# Fitting a nanobody to a DUF424 domain

An exposed β-strand beside hydrophobic side chains poses a double chemical problem: its backbone needs hydrogen-bond partners, while the greasy surface next door needs shelter from water. That was the site facing our nanobody on a DUF424 domain-containing protein from Sulfolobaceae. Every structure and outcome here was computed, and none was measured at the bench.

The target sequence: MKVSLNIIRREGYVFVNICEPELIGKTFKEGEVNLVINKEFYEGQEVSLDYAFSLLDEANVVSIVGNKIIEEAVKRGFLKEEGVISIQGVKFAQIYNM

The starting nanobody: QVQLVESGGGLVQAGGSLRLSCAASGFTYGFLGMAWYRQAPGKQRELVAAILGPGLLLYADFVKGRFTISRGNAKNTVYLQMNSLSVEDTAVYYCATAERLTSSERFSYWGQGTQVTVSS

The two are predicted to dock like this:
Amino acid sequence: MKVSLNIIRREGYVFVNICEPELIGKTFKEGEVNLVINKEFYEGQEVSLDYAFSLLDEANVVSIVGNKIIEEAVKRGFLKEEGVISIQGVKFAQIYNM
Amino acid sequence: QVQLVESGGGLVQAGGSLRLSCAASGFTYGFLGMAWYRQAPGKQRELVAAILGPGLLLYADFVKGRFTISRGNAKNTVYLQMNSLSVEDTAVYYCATAERLTSSERFSYWGQGTQVTVSS
């Protein structure tokens, strides 16, 4: 599958942001809270999932957004289920490499 | 130890704008979830906005596009830009964070708050 990969360098930190392309820039409005997936931070180069996963140890923080990506990351042991947050039906997780 | 200091509150006329700042210190650098909450007299504390990771943004429905949460260029600083303020926005605004975002984790560290008062 193809995913969006955006690498951001800010305040001495390297962020690797991985998102399903169809989610970028969307707003999910349900209940009392609206979720915005900010295009500025998540839109990047479309790459294979395997390539994106090869970068997980290269960043200070990895941000992963999308149900399919998160399911595969858990399956491969990159994430534990308790580290996954579901917001408006969208799964999100962060990996901290300090 | 984690410390959060809010600033930027004050008195403003309805329709006006304010920019709140939250400076965080005392934790290991990494992107934590950071959020703004508010509490009006006689009401429960409620989420206003949060930023998770670099750009996963949450806004309470009552914000209706009027407020923007963002990270500053400086160390562990977040802002809340509040536009088109109304009397109903009068409250103490609190900054909050947590060491780790999980499905079971709540924001554990809170600032002392900054008062926002909107006059009609």

In the starting model, binder Gly55, Leu57 and Tyr59 in CDR2 and framework Asp61 paired their backbones with target Asn38, Val36, Asn34 and Glu32, respectively. Leucines from CDR2 and aromatic rings from CDR1 covered nearby side chains. Each candidate was made from the best design so far.

## L52Q and S103M

Owing to L52Q and S103M, the predicted complex weakened sharply. Binder Leu52 had rested against target Phe92, while Ser103 in CDR3 only grazed target Glu82, Val84 and Ile85. No reliable pose emerged. A polar amide may have suited the aromatic ring poorly, but neither mutation was tested alone.

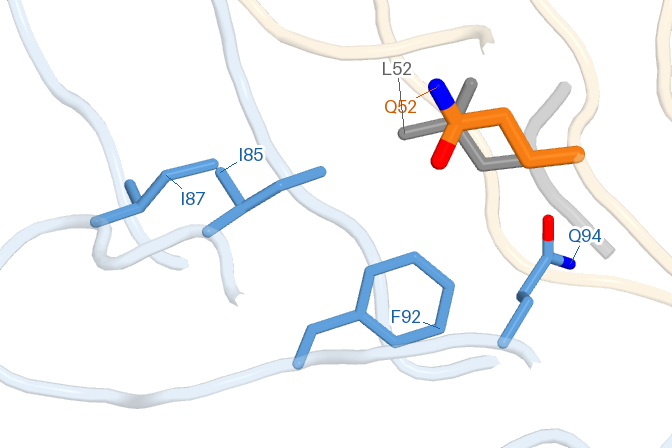
L52Q near target Ile85, Ile87, Phe92 and Gln94, with the old side chain gray, the new one orange and target residues blue. The close-ups each come from a single predicted structure, whose polar contacts are dashed; some don't hold up in repeat predictions, and the text doesn't count them.

## Y29R

Y29R yielded a binder predicted to grip about as firmly as the best design so far. In CDR1, Tyr29 had leaned on target Tyr13, whereas arginine brushed target Tyr96 and Met98. The ring contact seemed dispensable, but the mutation was not kept.

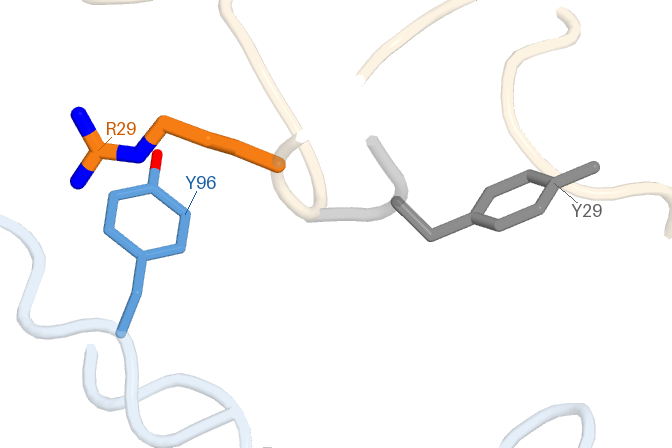
Y29R beside target Tyr96, with the old binder laid onto the new pose.

## Y29I and Y59N

Y29I with Y59N left the modelled hold looser. The binder's Tyr29 had touched target Tyr13, and its Tyr59 had paired with the backbone of target Asn34. Asparagine favors strands less than tyrosine does, which might have mattered, but the new pose was uncertain and the two effects were inseparable.

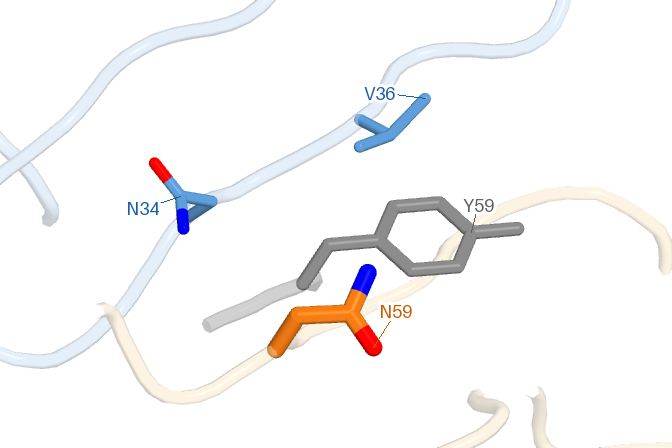
Y59N beside target Asn34 and Val36.

## G55N

The consequence of G55N was greatly weakened predicted binding. Binder Gly55 had bonded backbone to backbone with target Asn38, and the variant could not be placed with confidence. Glycine fits tight spaces and adopts backbone angles that other residues resist, so this position probably needed its smallness or its flexibility.

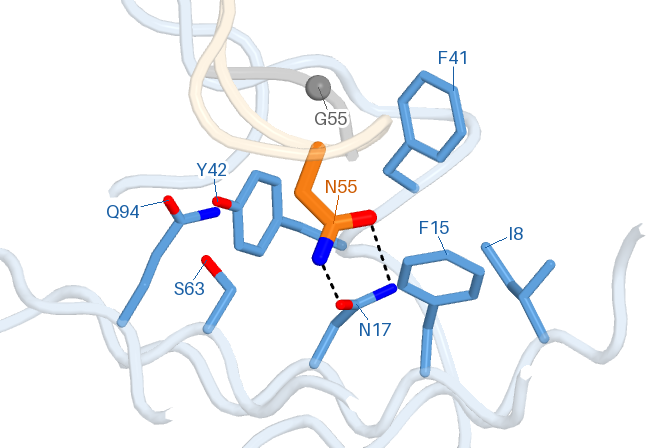
G55N among target Asn17, Phe41, Tyr42, Ser63 and Gln94.

## T102I

Introduced into CDR3, T102I compromised the predicted affinity. Threonine had only skimmed target Glu82 and Ile85, and isoleucine gave no dependable pose. The swap removed a hydroxyl near an acidic side chain, but such faint contacts did not explain the loss.

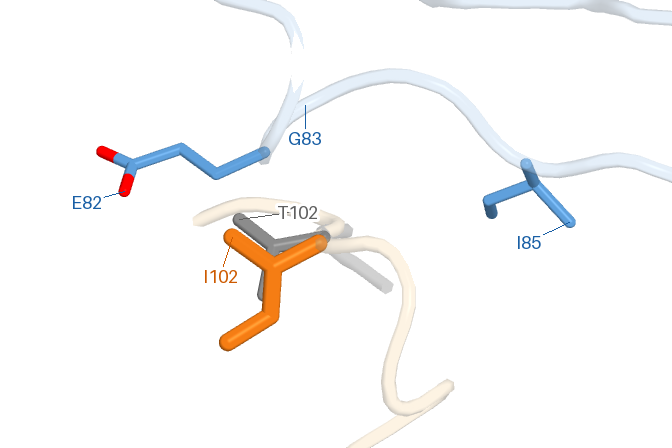
T102I near target Glu82, Gly83 and Ile85.

## T102Y

Against the best design so far, the T102Y variant lost heavily on predicted affinity. Threonine's light touch on target Glu82 and Ile85 again gave way to an uncertain pose. With both larger replacements faring poorly, limited room or a disturbed loop shape seemed plausible.

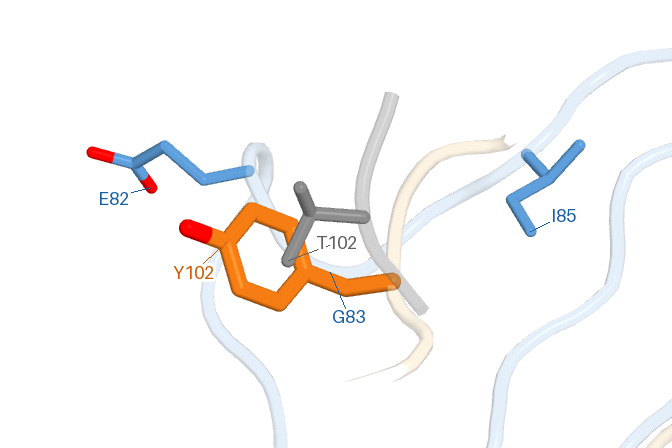
T102Y near target Glu82, Gly83 and Ile85.

## L101P

Owing to L101P, the modelled complex weakened. Leu101 in CDR3 had lightly touched target Ile85 and Tyr96, and the new contacts could not be trusted. Proline shortened the hydrophobic reach and restricted the backbone, and either change could have been responsible.

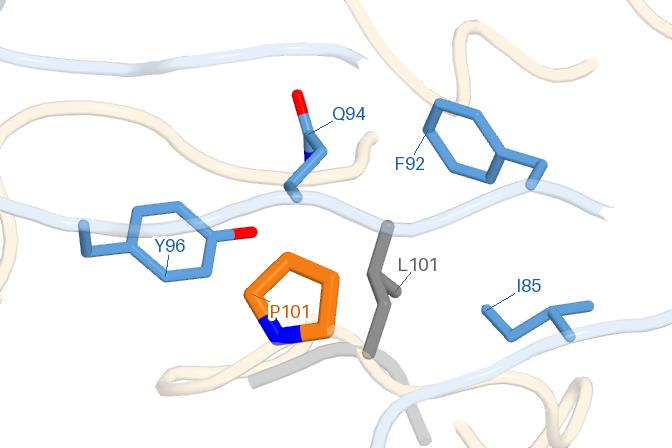
L101P laid onto the earlier design's pose, near target Ile85, Phe92, Gln94 and Tyr96.

## L52V and G55P

L52V with G55P yielded a binder expected to grip far less firmly. Binder Leu52 had met target Phe92, and binder Gly55 had paired with target Asn38; afterward, no pose was convincing. Proline lacks both glycine's flexibility and its backbone NH, making it a reasonable suspect, although the shorter valine may also have contributed.

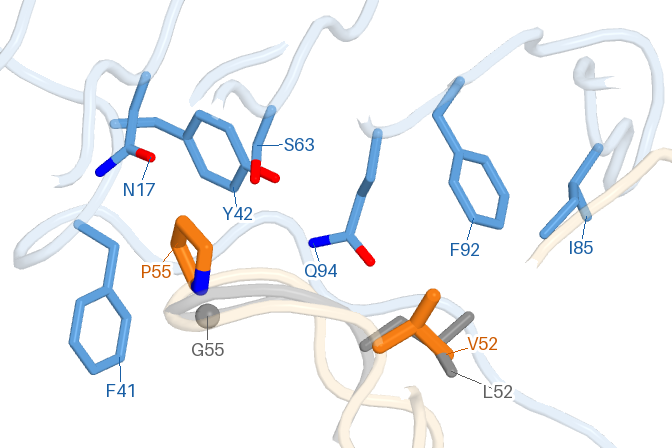
G55P and L52V among target Phe41, Tyr42, Ile85 and Phe92.

## Y29I and Y59R

Y29I with Y59R left the predicted hold much looser. The tyrosines' contacts with target Tyr13 and Asn34 gave way to an unreliable pose. Y29I had cost less when paired with Y59N, so arginine appeared the poorer choice at binder position 59 in this background, perhaps because it brought positive charge near target Lys29.

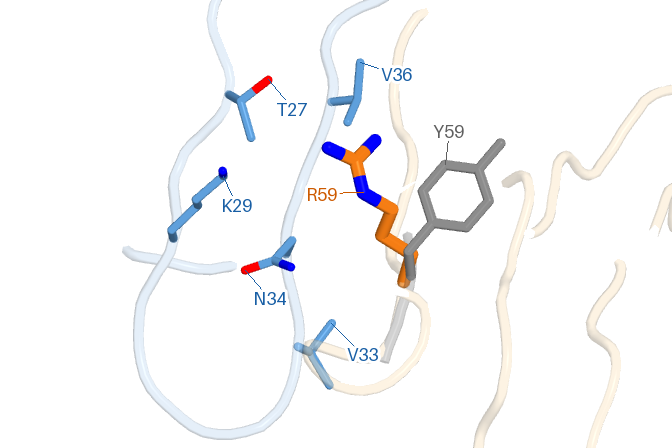
Y59R laid onto the earlier design's pose, near target Lys29, Val33, Asn34 and Val36.

## F31Y and S103V

The consequence of F31Y and S103V was weaker computed binding. Phe31 in CDR1 had nestled against target Phe15 and Val61, with its backbone bonded to target Tyr96, while binder Ser103 was peripheral. Burying a new hydroxyl among hydrophobic groups could have been costly, but the pose was unresolved and the valine could not be excused.

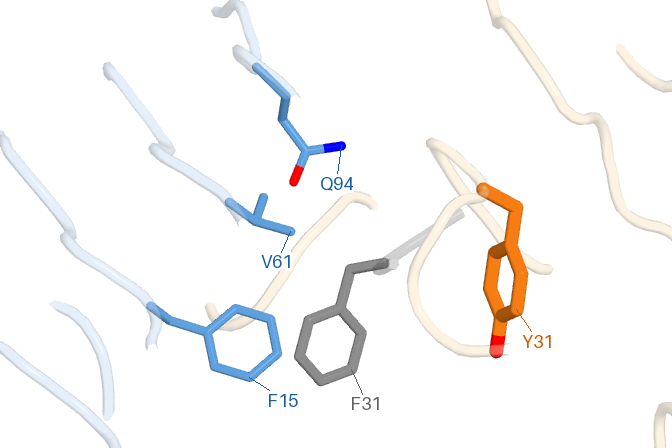
F31Y laid onto the earlier design's pose, near target Phe15, Val61 and Gln94.

## G53I and L58D

Introduced together, G53I and L58D severely compromised the predicted affinity. The backbone of binder Gly53 had bonded to target Gln94, and binder Leu58 had covered target Val33, Leu35 and Ile87. No credible pose remained. Crowding by isoleucine, an aspartate charge on a greasy patch, or both could have accounted for this.

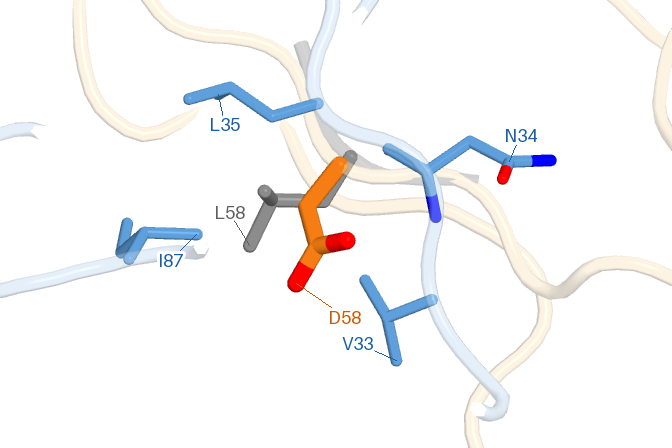
L58D laid onto the earlier design's pose, near target Val33, Leu35 and Ile87.

## L56Y

Against the best design so far, still the starting nanobody, the L56Y variant lost badly on predicted affinity. Leu56 in CDR2 had filled a hydrophobic pocket formed by target Leu35, Ile37, Val65 and Phe92. Tyrosine gave no trustworthy pose, and was probably too long, or too polar at its tip, for that space.

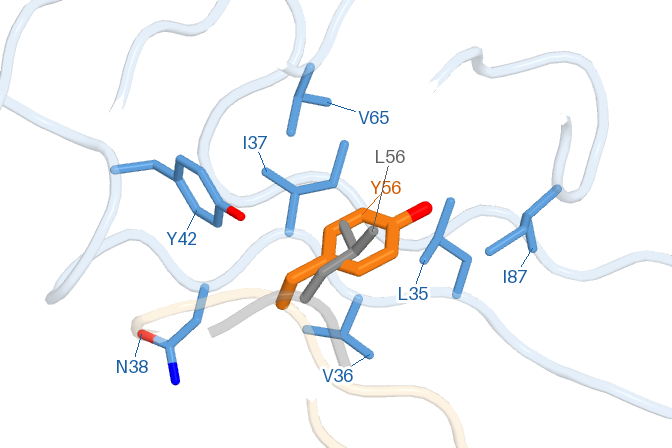
L56Y laid onto the earlier design's pose, among target Leu35, Ile37, Tyr42 and Val65.

## E105L

Owing to E105L, the predicted complex strengthened. Glu105 in CDR3 had made no lasting contact, whereas leucine settled against target Ile87. Binder Pro54 also gained contact with target Asn17. Replacing a carboxylate with a hydrocarbon apparently extended the hydrophobic interface, and this candidate became the best design so far.

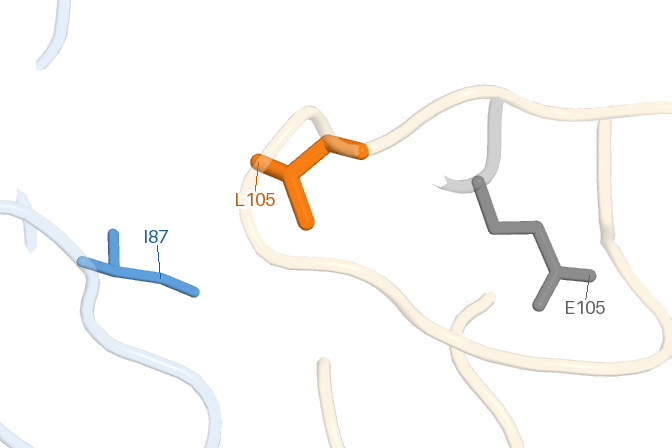
E105L beside target Ile87, with the old binder laid onto the new pose.

## G55S and R100W

G55S with R100W yielded a binder predicted to grip far less firmly than the E105L design. Binder Gly55 had paired with target Asn38, while Arg100 in CDR3 had no consistent partner. The new pose was doubtful. The loss fitted a need for glycine at position 55, though the bulky tryptophan might have done its own damage.

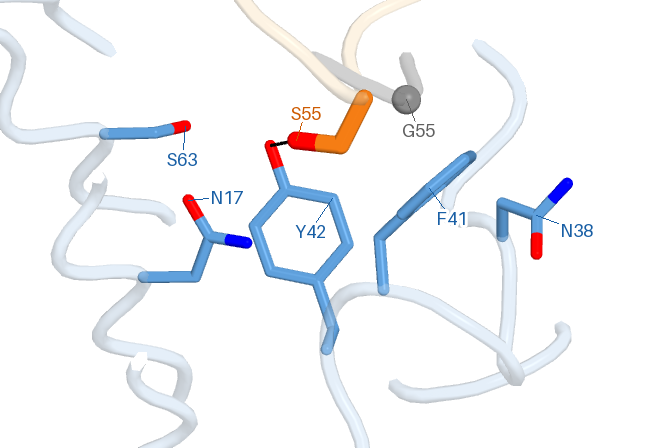
G55S among target Asn17, Asn38, Phe41, Tyr42 and Ser63.

## Y29R on the E105L design

Y29R left the modelled hold tighter than that of the best design so far. In this background, binder Tyr29 had lain against target Tyr96 and Met98, and arginine merely grazed Tyr96. Meanwhile, binder Pro54 traded target Asn17 and Ser63 for Phe15, and binder Leu56 traded target Leu35 for Tyr42.

The same mutation had been neutral earlier, so its benefit seemed to depend on context, perhaps through this resettling of CDR2. It was carried forward with E105L.

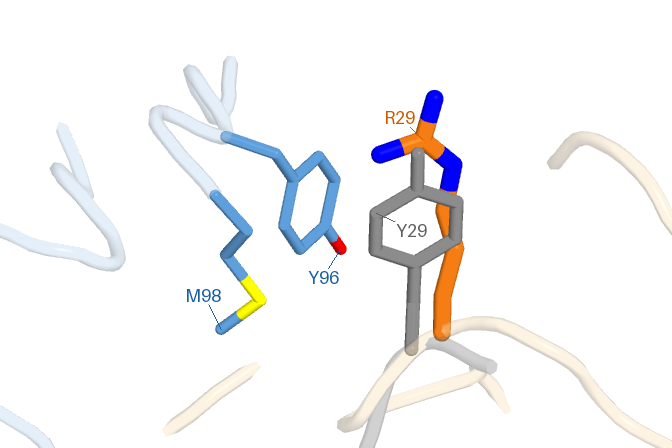
Y29R beside target Tyr96 and Met98.

## L32P and G33P

The consequence of L32P and G33P was greatly strengthened predicted binding. Neither CDR1 position held a steady target contact, before or after. Elsewhere, binder Pro54 gained packing against target Ser63 and Gln94, while binder Leu56 lost target Ile37 and binder Asn73 lost a hydrogen bond to target Arg10.

Those exchanges did not explain so large a gain. The prolines may have stiffened CDR1 in a useful shape, though their separate contributions were unknown. Both were kept.

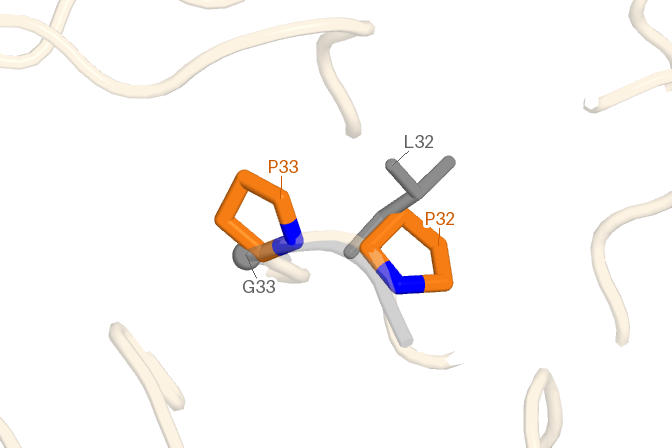
L32P and G33P, with no target residue close enough to be drawn.

## L52F and G53E

Introduced into CDR2, L52F and G53E greatly compromised the computed affinity. Phenylalanine kept leucine's contact with target Phe92. Where glycine had just touched target Gln94, glutamate brushed target Tyr42, Ser63 and Gln94. Binder Pro54 lost its packing against target Ser63 and Gln94, and binder Phe31 lost target Val61.

Binder Leu56 regained target Leu35 and Ile37, and the backbone of binder Gly30 bonded to target Tyr13, evidently without compensating. Added bulk or charge may have displaced the loop, and the pair was dropped.

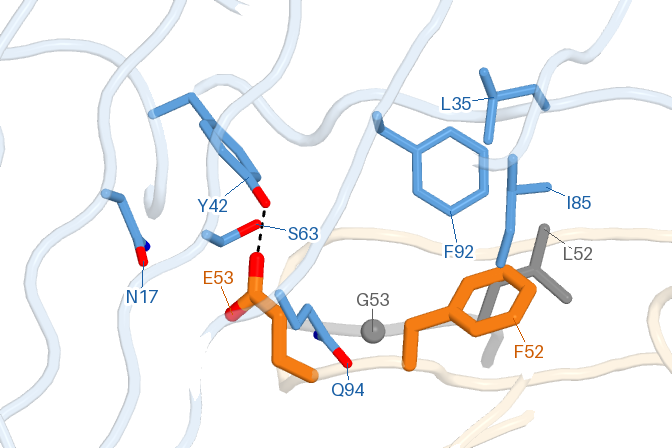
L52F and G53E among target Tyr42, Ser63, Phe92 and Gln94.

## What the predictions favored

The best design overall carried Y29R, L32P, G33P and E105L, and was predicted to bind far better than the start, with a confidently modelled interface.

Its sequence: QVQLVESGGGLVQAGGSLRLSCAASGFTRGFPPMAWYRQAPGKQRELVAAILGPGLLLYADFVKGRFTISRGNAKNTVYLQMNSLSVEDTAVYYCATAERLTSSLRFSYWGQGTQVTVSS

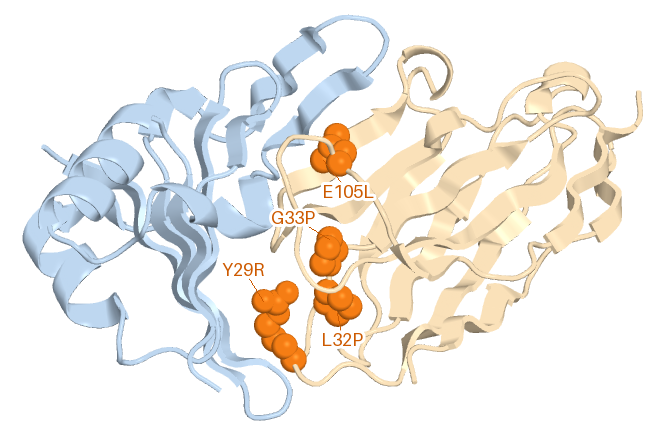
The whole final complex, with the target pale blue, the binder pale orange and the side chains changed by Y29R, L32P, G33P and E105L as orange spheres.

The predictions favored a binder whose Gly55, Leu57, Tyr59 and Asp61 paired backbones with the target stretch from Asn38 to Glu32, with Asp61 adding a salt bridge to target Lys29. Around that pairing, they favored moderately sized hydrophobic side chains: binder Leu52 on target Phe92, binder Pro54 on target Phe41, Ser63 and Gln94, binder Leu56 on target Tyr42, Val65 and Phe92, and binder Leu58 on target Val33 and Leu35.

In CDR3, Leu101 covered target Ile85 and Phe92, and Leu105 covered target Ile87. In CDR1, the preference was for Phe31 against target Tyr13, Phe15 and Val61, followed by the proline pair, and for Arg29 beside target Tyr96 once the binder had Leu105.

The clearest changes to avoid in the binder were replacing Gly55, putting tyrosine at 56 or proline at 101, and enlarging Thr102. Paired mutations also cautioned, less conclusively, against bulk at 53, polar groups at 31, 52 or 58, and the loss of Tyr59.